The target is an anti-sigma factor antagonist from Streptomyces, with the sequence: MHPEFHIRHHDERDWTVIEIRGEVDVHTVPRIREDLGKKIQAGRHRLIVDLTDTTFMDSTGLGLLVSVHKRIRARAGALRLVIVNPDIRQIFTITSLDQIFPIYGSTQAALA

The starting binder is an antibody Fv: VH: QITLKESGPTLVKPTQTLTLTCTFSGFSHSSRQALDSWIRQPPGKALEWLASIFGGFLKTYNPSLKSRLTVTKDTSKNQVVLTMTNMDPVDTATYYCARELRSGEYYWGQGTLVTVSS VL: DIQMTQSPSSLSTSVGDRVTITCRASQDINNRLAWYQQKPGKAPKLLIYDASNLQSGVASRFSGSGSGTDFTFTISSLQPEDVATYFCQQYNSVPRTFGQGTKLEIK

Folding the sequences together gives this model.
Amino acid sequence: MHPEFHIRHHDERDWTVIEIRGEVDVHTVPRIREDLGKKIQAGRHRLIVDLTDTTFMDSTGLGLLVSVHKRIRARAGALRLVIVNPDIRQIFTITSLDQIFPIYGSTQAALA
Amino acid sequence: QITLKESGPTLVKPTQTLTLTCTFSGFSHSSRQALDSWIRQPPGKALEWLASIFGGFLKTYNPSLKSRLTVTKDTSKNQVVLTMTNMDPVDTATYYCARELRSGEYYWGQGTLVTVSS
Amino acid sequence: DIQMTQSPSSLSTSVGDRVTITCRASQDINNRLAWYQQKPGKAPKLLIYDASNLQSGVASRFSGSGSGTDFTFTISSLQPEDVATYFCQQYNSVPRTFGQGTKLEIK
């Protein structure tokens, strides 16, 4: 199976929602980092990273999210995650990163 | 067969640096999704978590021991290495490595007793 | 650090008896608690994770319950092979911390 990787984004209220489809690993993280970095530089400091269609994540992906979190916190912003896939969610559980990142079951929940 | 094997010295003198290696075999997927930990157990006492490393990047340390600990992971060799400086007789313990892949998938090595004495 | 207080420290009972061991966390740990069995000279063996989920390959006589700060581990009918030390571990917060253990013996 070769699901296409892509990033989409839209605004909801005062949040910027970034949807990531496919694998989050050493091959895709540079594109994700660039995209999120541009949003942060443009003054978008309230981000929802929607991983609903993310099929794989490893330590490279987690490292990116930790780095983005630090950048956003330095700007008094907020980073929220949407994770539905239990295998993806479990990575946050075993690393205790679910204590740092607010994780929601849907974009609607993350916006409330 | 999935195995974790701790290796290193069994006797260390006070003030020396302990280096332990955990070698992983039989795992079918990349260690980039594994949380690997070092835990010790002094004789007759509770287990004490020392350090963890997720993949080759995200490291956490027991704050009470952080200045003495370094954990590294070589994913190409399937090894995780713990270094603990300035050993003292109170550090005598069985040292375990463990791997966690997801909730309910936990693997422990058999442990290695490290004695610290003159 | 989250302190894990386990009770009792030791227990001696008969084959077939129900065994109950408790674990109390000094802070709310949600359901992020595991129960381990350790026999002399052996590595710990995971029995229960996320407070109540039975690990694959573990006998159904073992169970766990609780959330927040108060957790219970139960052996419904003690068997001779269950002689071991049992302890809880929280993984809600760094550092991960362990209970002192309960030594279980048969009369």

Numbering is sequential along each chain. Binder residues are marked VH or VL, and unmarked residues belong to the target.

The site is mostly helical and has two parts, the loop Phe56 to Asp58 with the helix that follows, and the stretch around Gln90 to Gln99. At the start, VH Phe54 spans both, lying against Ser59, Leu62, Ile91, Ile94 and Thr95. VH Arg32 and VH Gln33 engage the loop, while VH Leu35, VH Glu100 and VL Arg96 gather around Ile94. All structures and effects on binding described here are computed, not measured. Each design is built from the best so far, the incumbent, and compared with it.

The first design changes VL asparagine 92 to leucine, in CDR-L3, and is a far better predicted binder. The asparagine only grazes Ser96 and Gln99, whereas the leucine rests against Gln99 and makes a backbone hydrogen bond to Ser96. VH Ser103 also gains a backbone hydrogen bond to Gln90. A nonpolar side chain may help seat the loop, since even glutamine offers methylene groups for packing. This design becomes the incumbent.

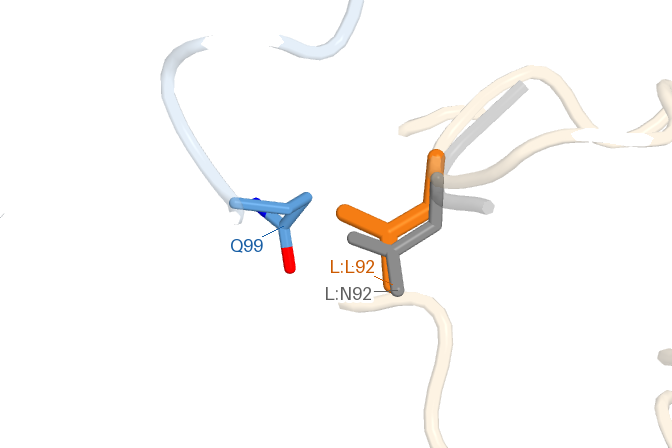
VL asparagine 92 to leucine beside Gln99, with the old side chain in gray, the new one in orange and the target in blue. In every panel, a dashed line is a polar contact in that particular model; a bond that most other predictions lack is treated as absent in the text.

Changing VL arginine 32 to tyrosine, in CDR-L1, gives a far poorer predicted binder. The arginine lies against Thr93, hydrogen-bonds to its backbone and forms a salt bridge with Asp98. The variant has no reliable modelled pose. Tyrosine cannot supply the charge, and its rigid ring may fit badly where a flexible chain lay.

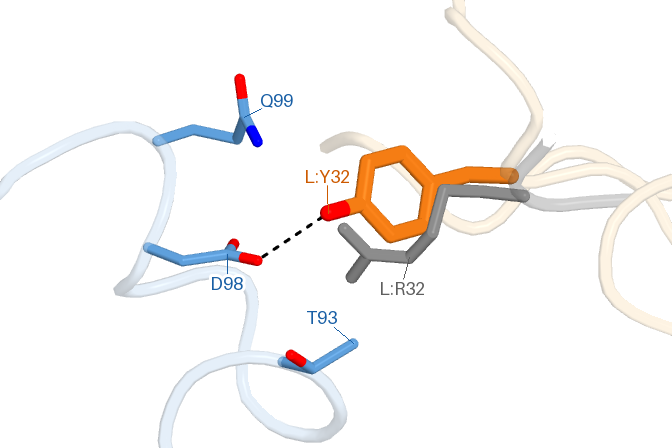
VL arginine 32 to tyrosine, with Thr93, Asp98 and Gln99.

The next design combines VH leucine 35 to valine in CDR-H1 with VH phenylalanine 54 to glycine and VH glycine 55 to alanine in CDR-H2. It is a much poorer predicted binder, and its placement is uncertain. In the incumbent, VH Leu35 touches Ile94, VH Gly55 brushes Ser59, and VH Phe54 covers the nonpolar centre of the site. Removing that ring is the likeliest cause, although the replacements are not tested separately.

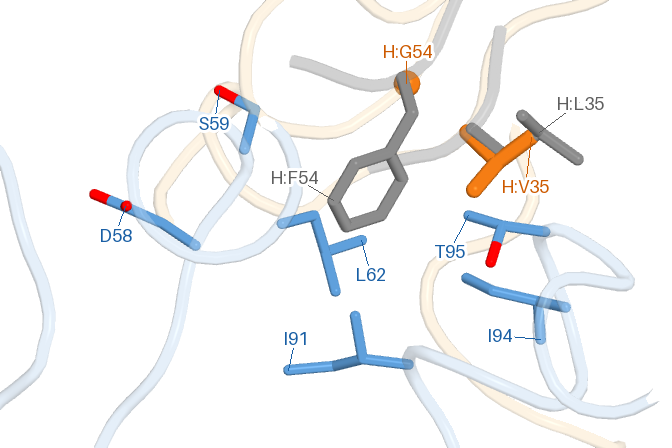
VH phenylalanine 54 to glycine and VH leucine 35 to valine, laid onto the incumbent's pose near Leu62, Ile91 and Ile94.

Pairing VH glutamine 33 to tyrosine, in CDR-H1, with VL leucine 92 to lysine yields a far poorer predicted binder. VH Gln33 normally sits against Phe56 and Asp58 and hydrogen-bonds to the backbone of Met57, while VL Leu92 holds Ser96 and Gln99. Both parts of the site are thus affected at once, and without a dependable pose the loss cannot be assigned to either.

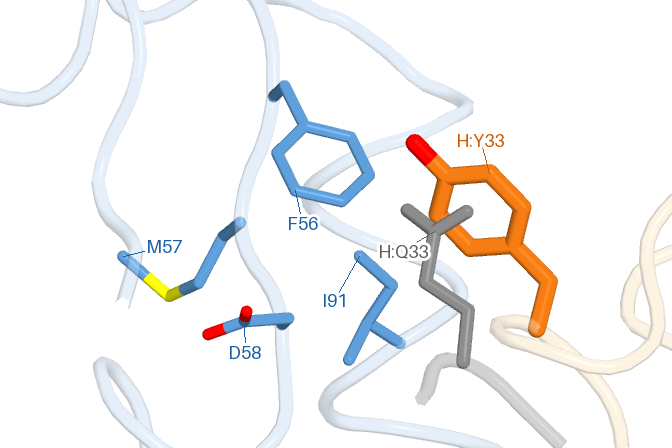
VH glutamine 33 to tyrosine, with Phe56, Met57 and Asp58.

VH arginine 32 to tyrosine, VH glycine 55 to tyrosine and VH arginine 102 to methionine alter one residue in each heavy-chain CDR. The result is a much poorer predicted binder. VH Tyr55 now meets Ser59, and VH Met102 lies along Gln90, Ile91 and Ile94, a surface the arginine scarcely reached. However, VH Tyr32 keeps neither the salt bridge to Asp58 nor the backbone hydrogen bond to Ser59. The hydrogen bonds from VH Gln33 to Met57 and from VH Ser103 to Gln90 also disappear. These polar losses plausibly outweigh the added packing.

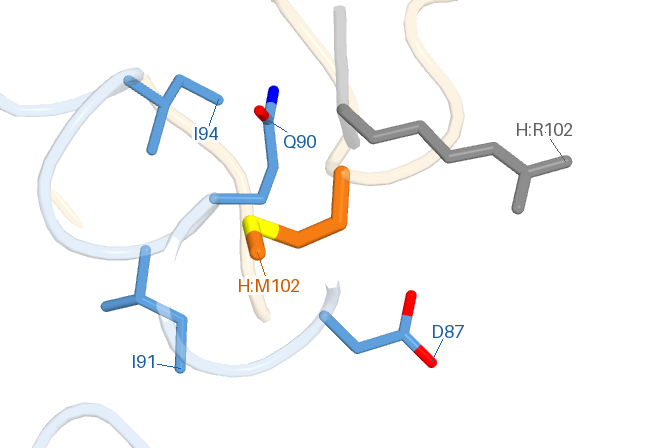
VH arginine 102 to methionine, with Asp87, Gln90, Ile91 and Ile94.

With VH arginine 32 to serine, VH arginine 102 to isoleucine and VL leucine 92 to tyrosine, predicted binding is about unchanged. VH Ser32 gives up the salt bridge but still touches Asp58 and keeps the bond to Ser59, which needs only backbone atoms. VH Ile102 settles against Asp87, Gln90 and Ile91, while VH Ser103 loses its bonds to Gln90. VL Tyr92 stays against Gln99 and hydrogen-bonds to it instead of Ser96. Gains and losses appear to cancel, and the incumbent stays.

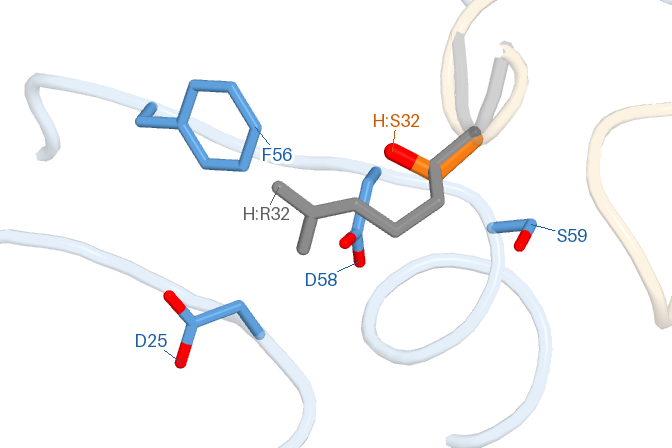
VH arginine 32 to serine, with Phe56, Asp58 and Ser59.

Another design joins VH glycine 56 to glutamate and VH phenylalanine 57 to alanine, both in CDR-H2, with VH arginine 102 to isoleucine. It is a better predicted binder. The phenylalanine's contact with Gly63 goes, but both new CDR-H2 residues make backbone hydrogen bonds to Ser59, suggesting that the loop sits more snugly. VH Ile102 again meets Asp87, Gln90 and Ile91. In exchange, VH Arg32 loses its bond to Ser59, and it and VH Gln33 stop packing against Asp58. No single replacement can take the credit, and all three are carried forward.

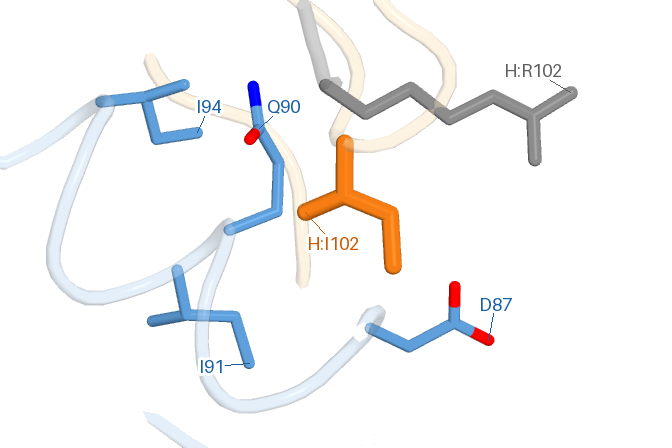
VH arginine 102 to isoleucine, with Asp87, Gln90, Ile91 and Ile94.

Combining VH glutamine 33 to tyrosine with VL arginine 32 to serine produces a far poorer predicted binder. The replacements remove the amide that bonds to Met57 and the arginine that leans on Thr93, and no trustworthy pose emerges. Both designs with VH Tyr33 have fared badly, which casts suspicion on the ring without isolating it.

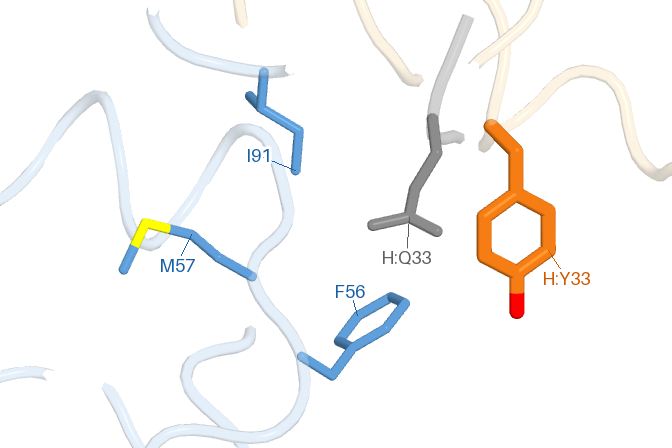
VH glutamine 33 to tyrosine, laid onto the incumbent's pose near Phe56, Met57 and Ile91.

Changing VH threonine 60 to methionine, in CDR-H2, and VH isoleucine 102 to leucine, in CDR-H3, makes a better predicted binder. The leucine keeps Gln90 and Ile91, trades Asp87 for Ile94 and adds a backbone hydrogen bond to Gln90. Branching one carbon farther from the backbone may suit this nonpolar patch. VH Met60 just reaches Thr95, where the threonine had no lasting contact, and VH Arg32 loses its salt bridge to Asp58. The contacts point to the leucine, but its effect is not isolated. Both replacements enter the incumbent.

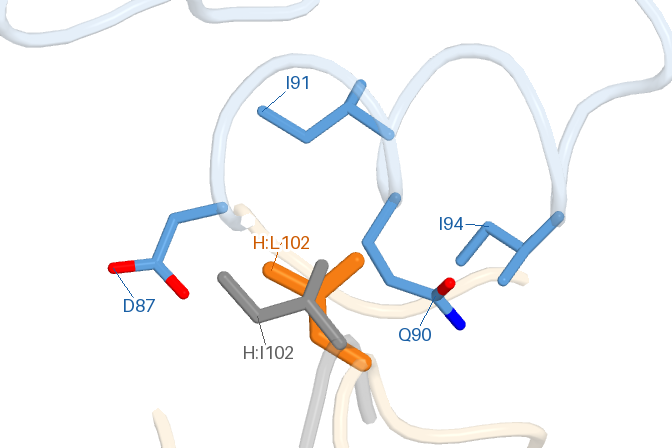
VH isoleucine 102 to leucine, with Asp87, Gln90, Ile91 and Ile94.

A design carrying VH leucine 102 to serine, VL arginine 32 to tyrosine and, in CDR-L3, VL arginine 96 to phenylalanine is a far poorer predicted binder. It cannot be placed with confidence, and each replacement is suspect. Serine is too small to reproduce the leucine's packing, phenylalanine cannot make the arginine's hydrogen bond to the Ile94 backbone, and VL Tyr32 has already fared badly alone.

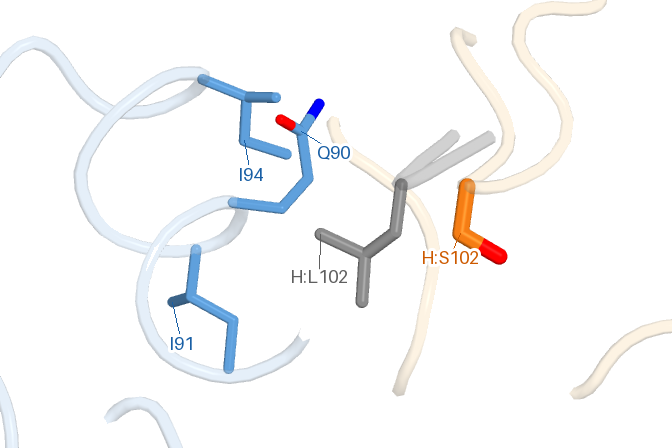
VH leucine 102 to serine, laid onto the incumbent's pose near Gln90, Ile91 and Ile94.

Next come VH glutamine 33 to phenylalanine, VL arginine 32 to glutamine and, in CDR-L3, VL valine 94 to threonine. Together they give a much poorer predicted binder, with no settled pose. In the incumbent, VL Arg32 and VL Val94 only skim Thr93 and Ser96, respectively. The clearest loss is therefore the bond from VH Gln33 to Met57, though the light-chain replacements may contribute.

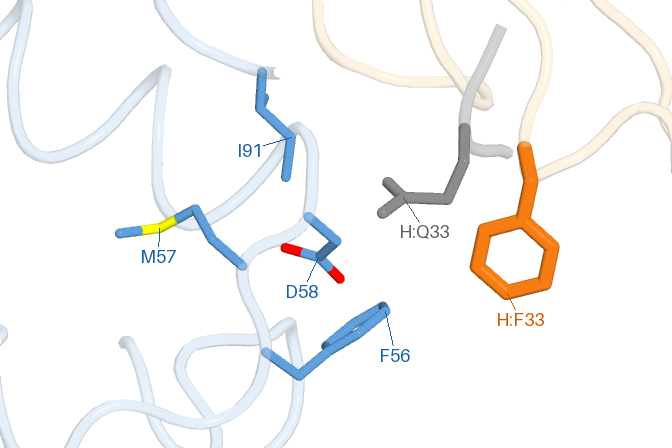
VH glutamine 33 to phenylalanine, laid onto the incumbent's pose near Phe56, Met57 and Asp58.

The combination of VH glycine 55 to asparagine, VH alanine 57 to serine and VH leucine 102 to glutamine is a far poorer predicted binder. Its pose is unreliable, so only the old contacts offer guidance. The first two replacements may disturb the loop beside Ser59, and the third would bring a polar amide to Ile91 and Ile94.

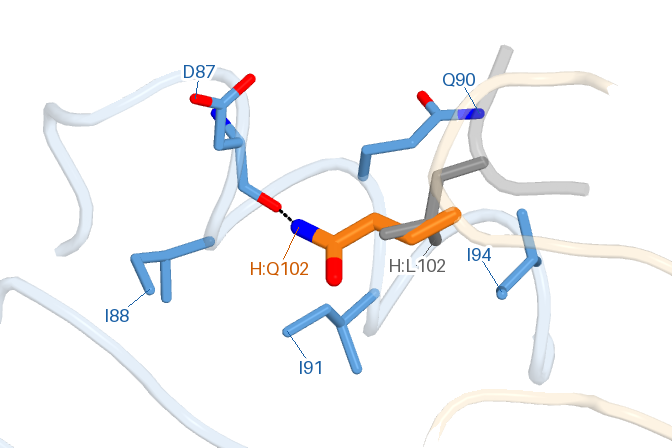
VH leucine 102 to glutamine, with Gln90, Ile91 and Ile94.

On its own, VH glutamine 33 to leucine gives a poorer predicted binder. Contact with Phe56 survives, but the hydrogen bond to the Met57 backbone does not. Since leucine is similar in size and lacks the amide, that bond probably accounts for the difference.

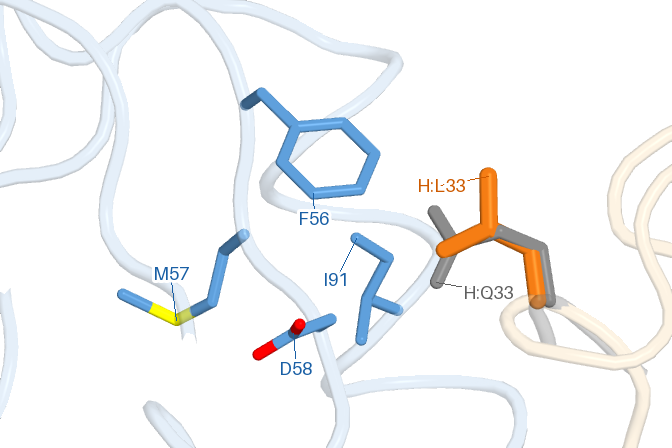
VH glutamine 33 to leucine, with Phe56, Met57 and Asp58.

The single replacement of VH glycine 55 to aspartate makes a poorer predicted binder. Where glycine hardly touched Ser59, aspartate presses against it and hydrogen-bonds to its side chain and backbone. Yet it also brings a negative charge close to Asp58, while VH Glu56 loses its bond to Ser59 and VH Ala57 its packing there. Repulsion and the disturbed neighbours seem to cost more than the new bonds return.

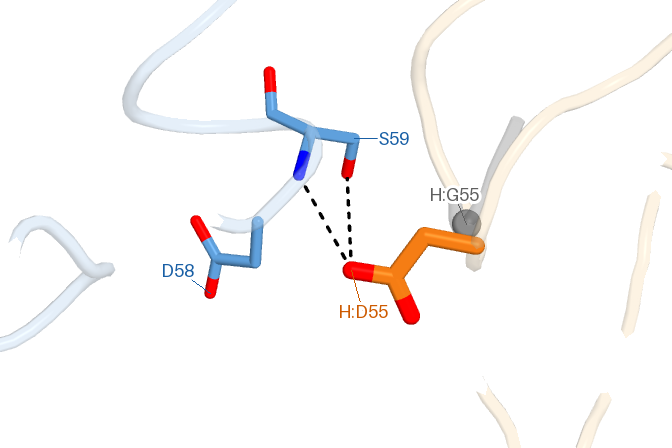
VH glycine 55 to aspartate, with Asp58 and Ser59.

With VH glutamine 33 to isoleucine, the Fv is a poorer predicted binder. Like leucine, isoleucine retains Phe56 and loses the bond to Met57. Two differently branched side chains give the same result, which suggests that packing alone is insufficient here.

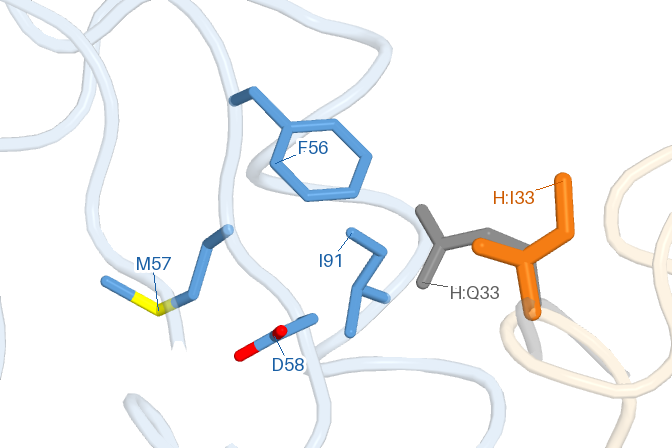
VH glutamine 33 to isoleucine, with Phe56, Met57 and Asp58.

Pairing VL arginine 32 to asparagine with VL leucine 92 to isoleucine results in a poorer predicted binder. VL Ile92 preserves the backbone bond to Ser96 and the packing against Gln99, and VL Asn32 loses only a glancing contact with Thr93. These small differences do not explain the outcome.

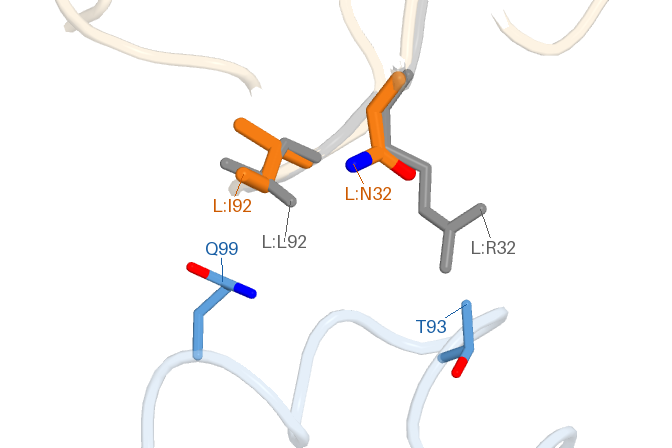
VL leucine 92 to isoleucine and VL arginine 32 to asparagine, with Thr93 and Gln99.

The best design overall carries VH Glu56, VH Ala57, VH Met60, VH Leu102 and VL Leu92. It is a far better predicted binder than the start, with a confidently modelled interface. Its sequence is: VH: QITLKESGPTLVKPTQTLTLTCTFSGFSHSSRQALDSWIRQPPGKALEWLASIFGEALKMYNPSLKSRLTVTKDTSKNQVVLTMTNMDPVDTATYYCARELLSGEYYWGQGTLVTVSS VL: DIQMTQSPSSLSTSVGDRVTITCRASQDINNRLAWYQQKPGKAPKLLIYDASNLQSGVASRFSGSGSGTDFTFTISSLQPEDVATYFCQQYLSVPRTFGQGTKLEIK

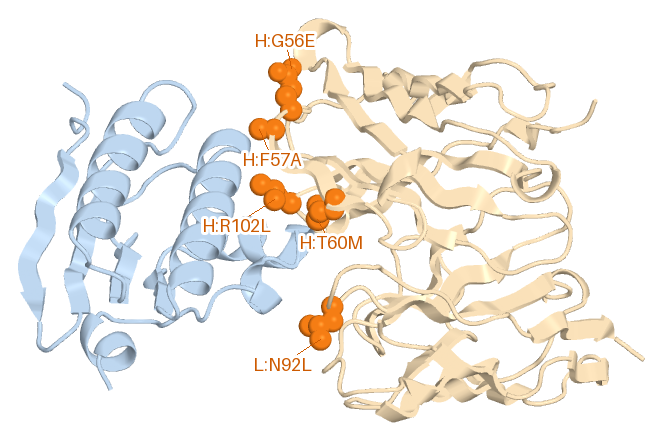
The whole final complex, with the target in pale blue, the binder in pale orange and the side chains that differ from the start as orange spheres.

Against this target, the predictions favor a nonpolar centre bordered by hydrogen bonds involving the backbone. An aromatic ring at VH 54 and leucines at VH 35, VH 58 and VH 102 cover Leu62, Ile91, Ile94 and Thr95, with VH Glu100 also against Ile94. Around them, the favored residues are glutamine at VH 33 for the Met57 backbone, arginine at VL 96 for the Ile94 backbone, and leucine at VL 92 beside Ser96 and Gln99. CDR-H2 does best with its backbone bonded to Ser59 and glycine at VH 55. Arginine remains preferred at VL 32, despite its faint final contact.

Single replacements argue against aliphatic side chains at VH 33, an acid at VH 55 near Asp58, and tyrosine at VL 32. Less certainly, because the evidence comes from combined replacements, the predictions also disfavor aromatic rings at VH 33, serine or glutamine at VH 102, and removal of VH Phe54 or VL Arg96.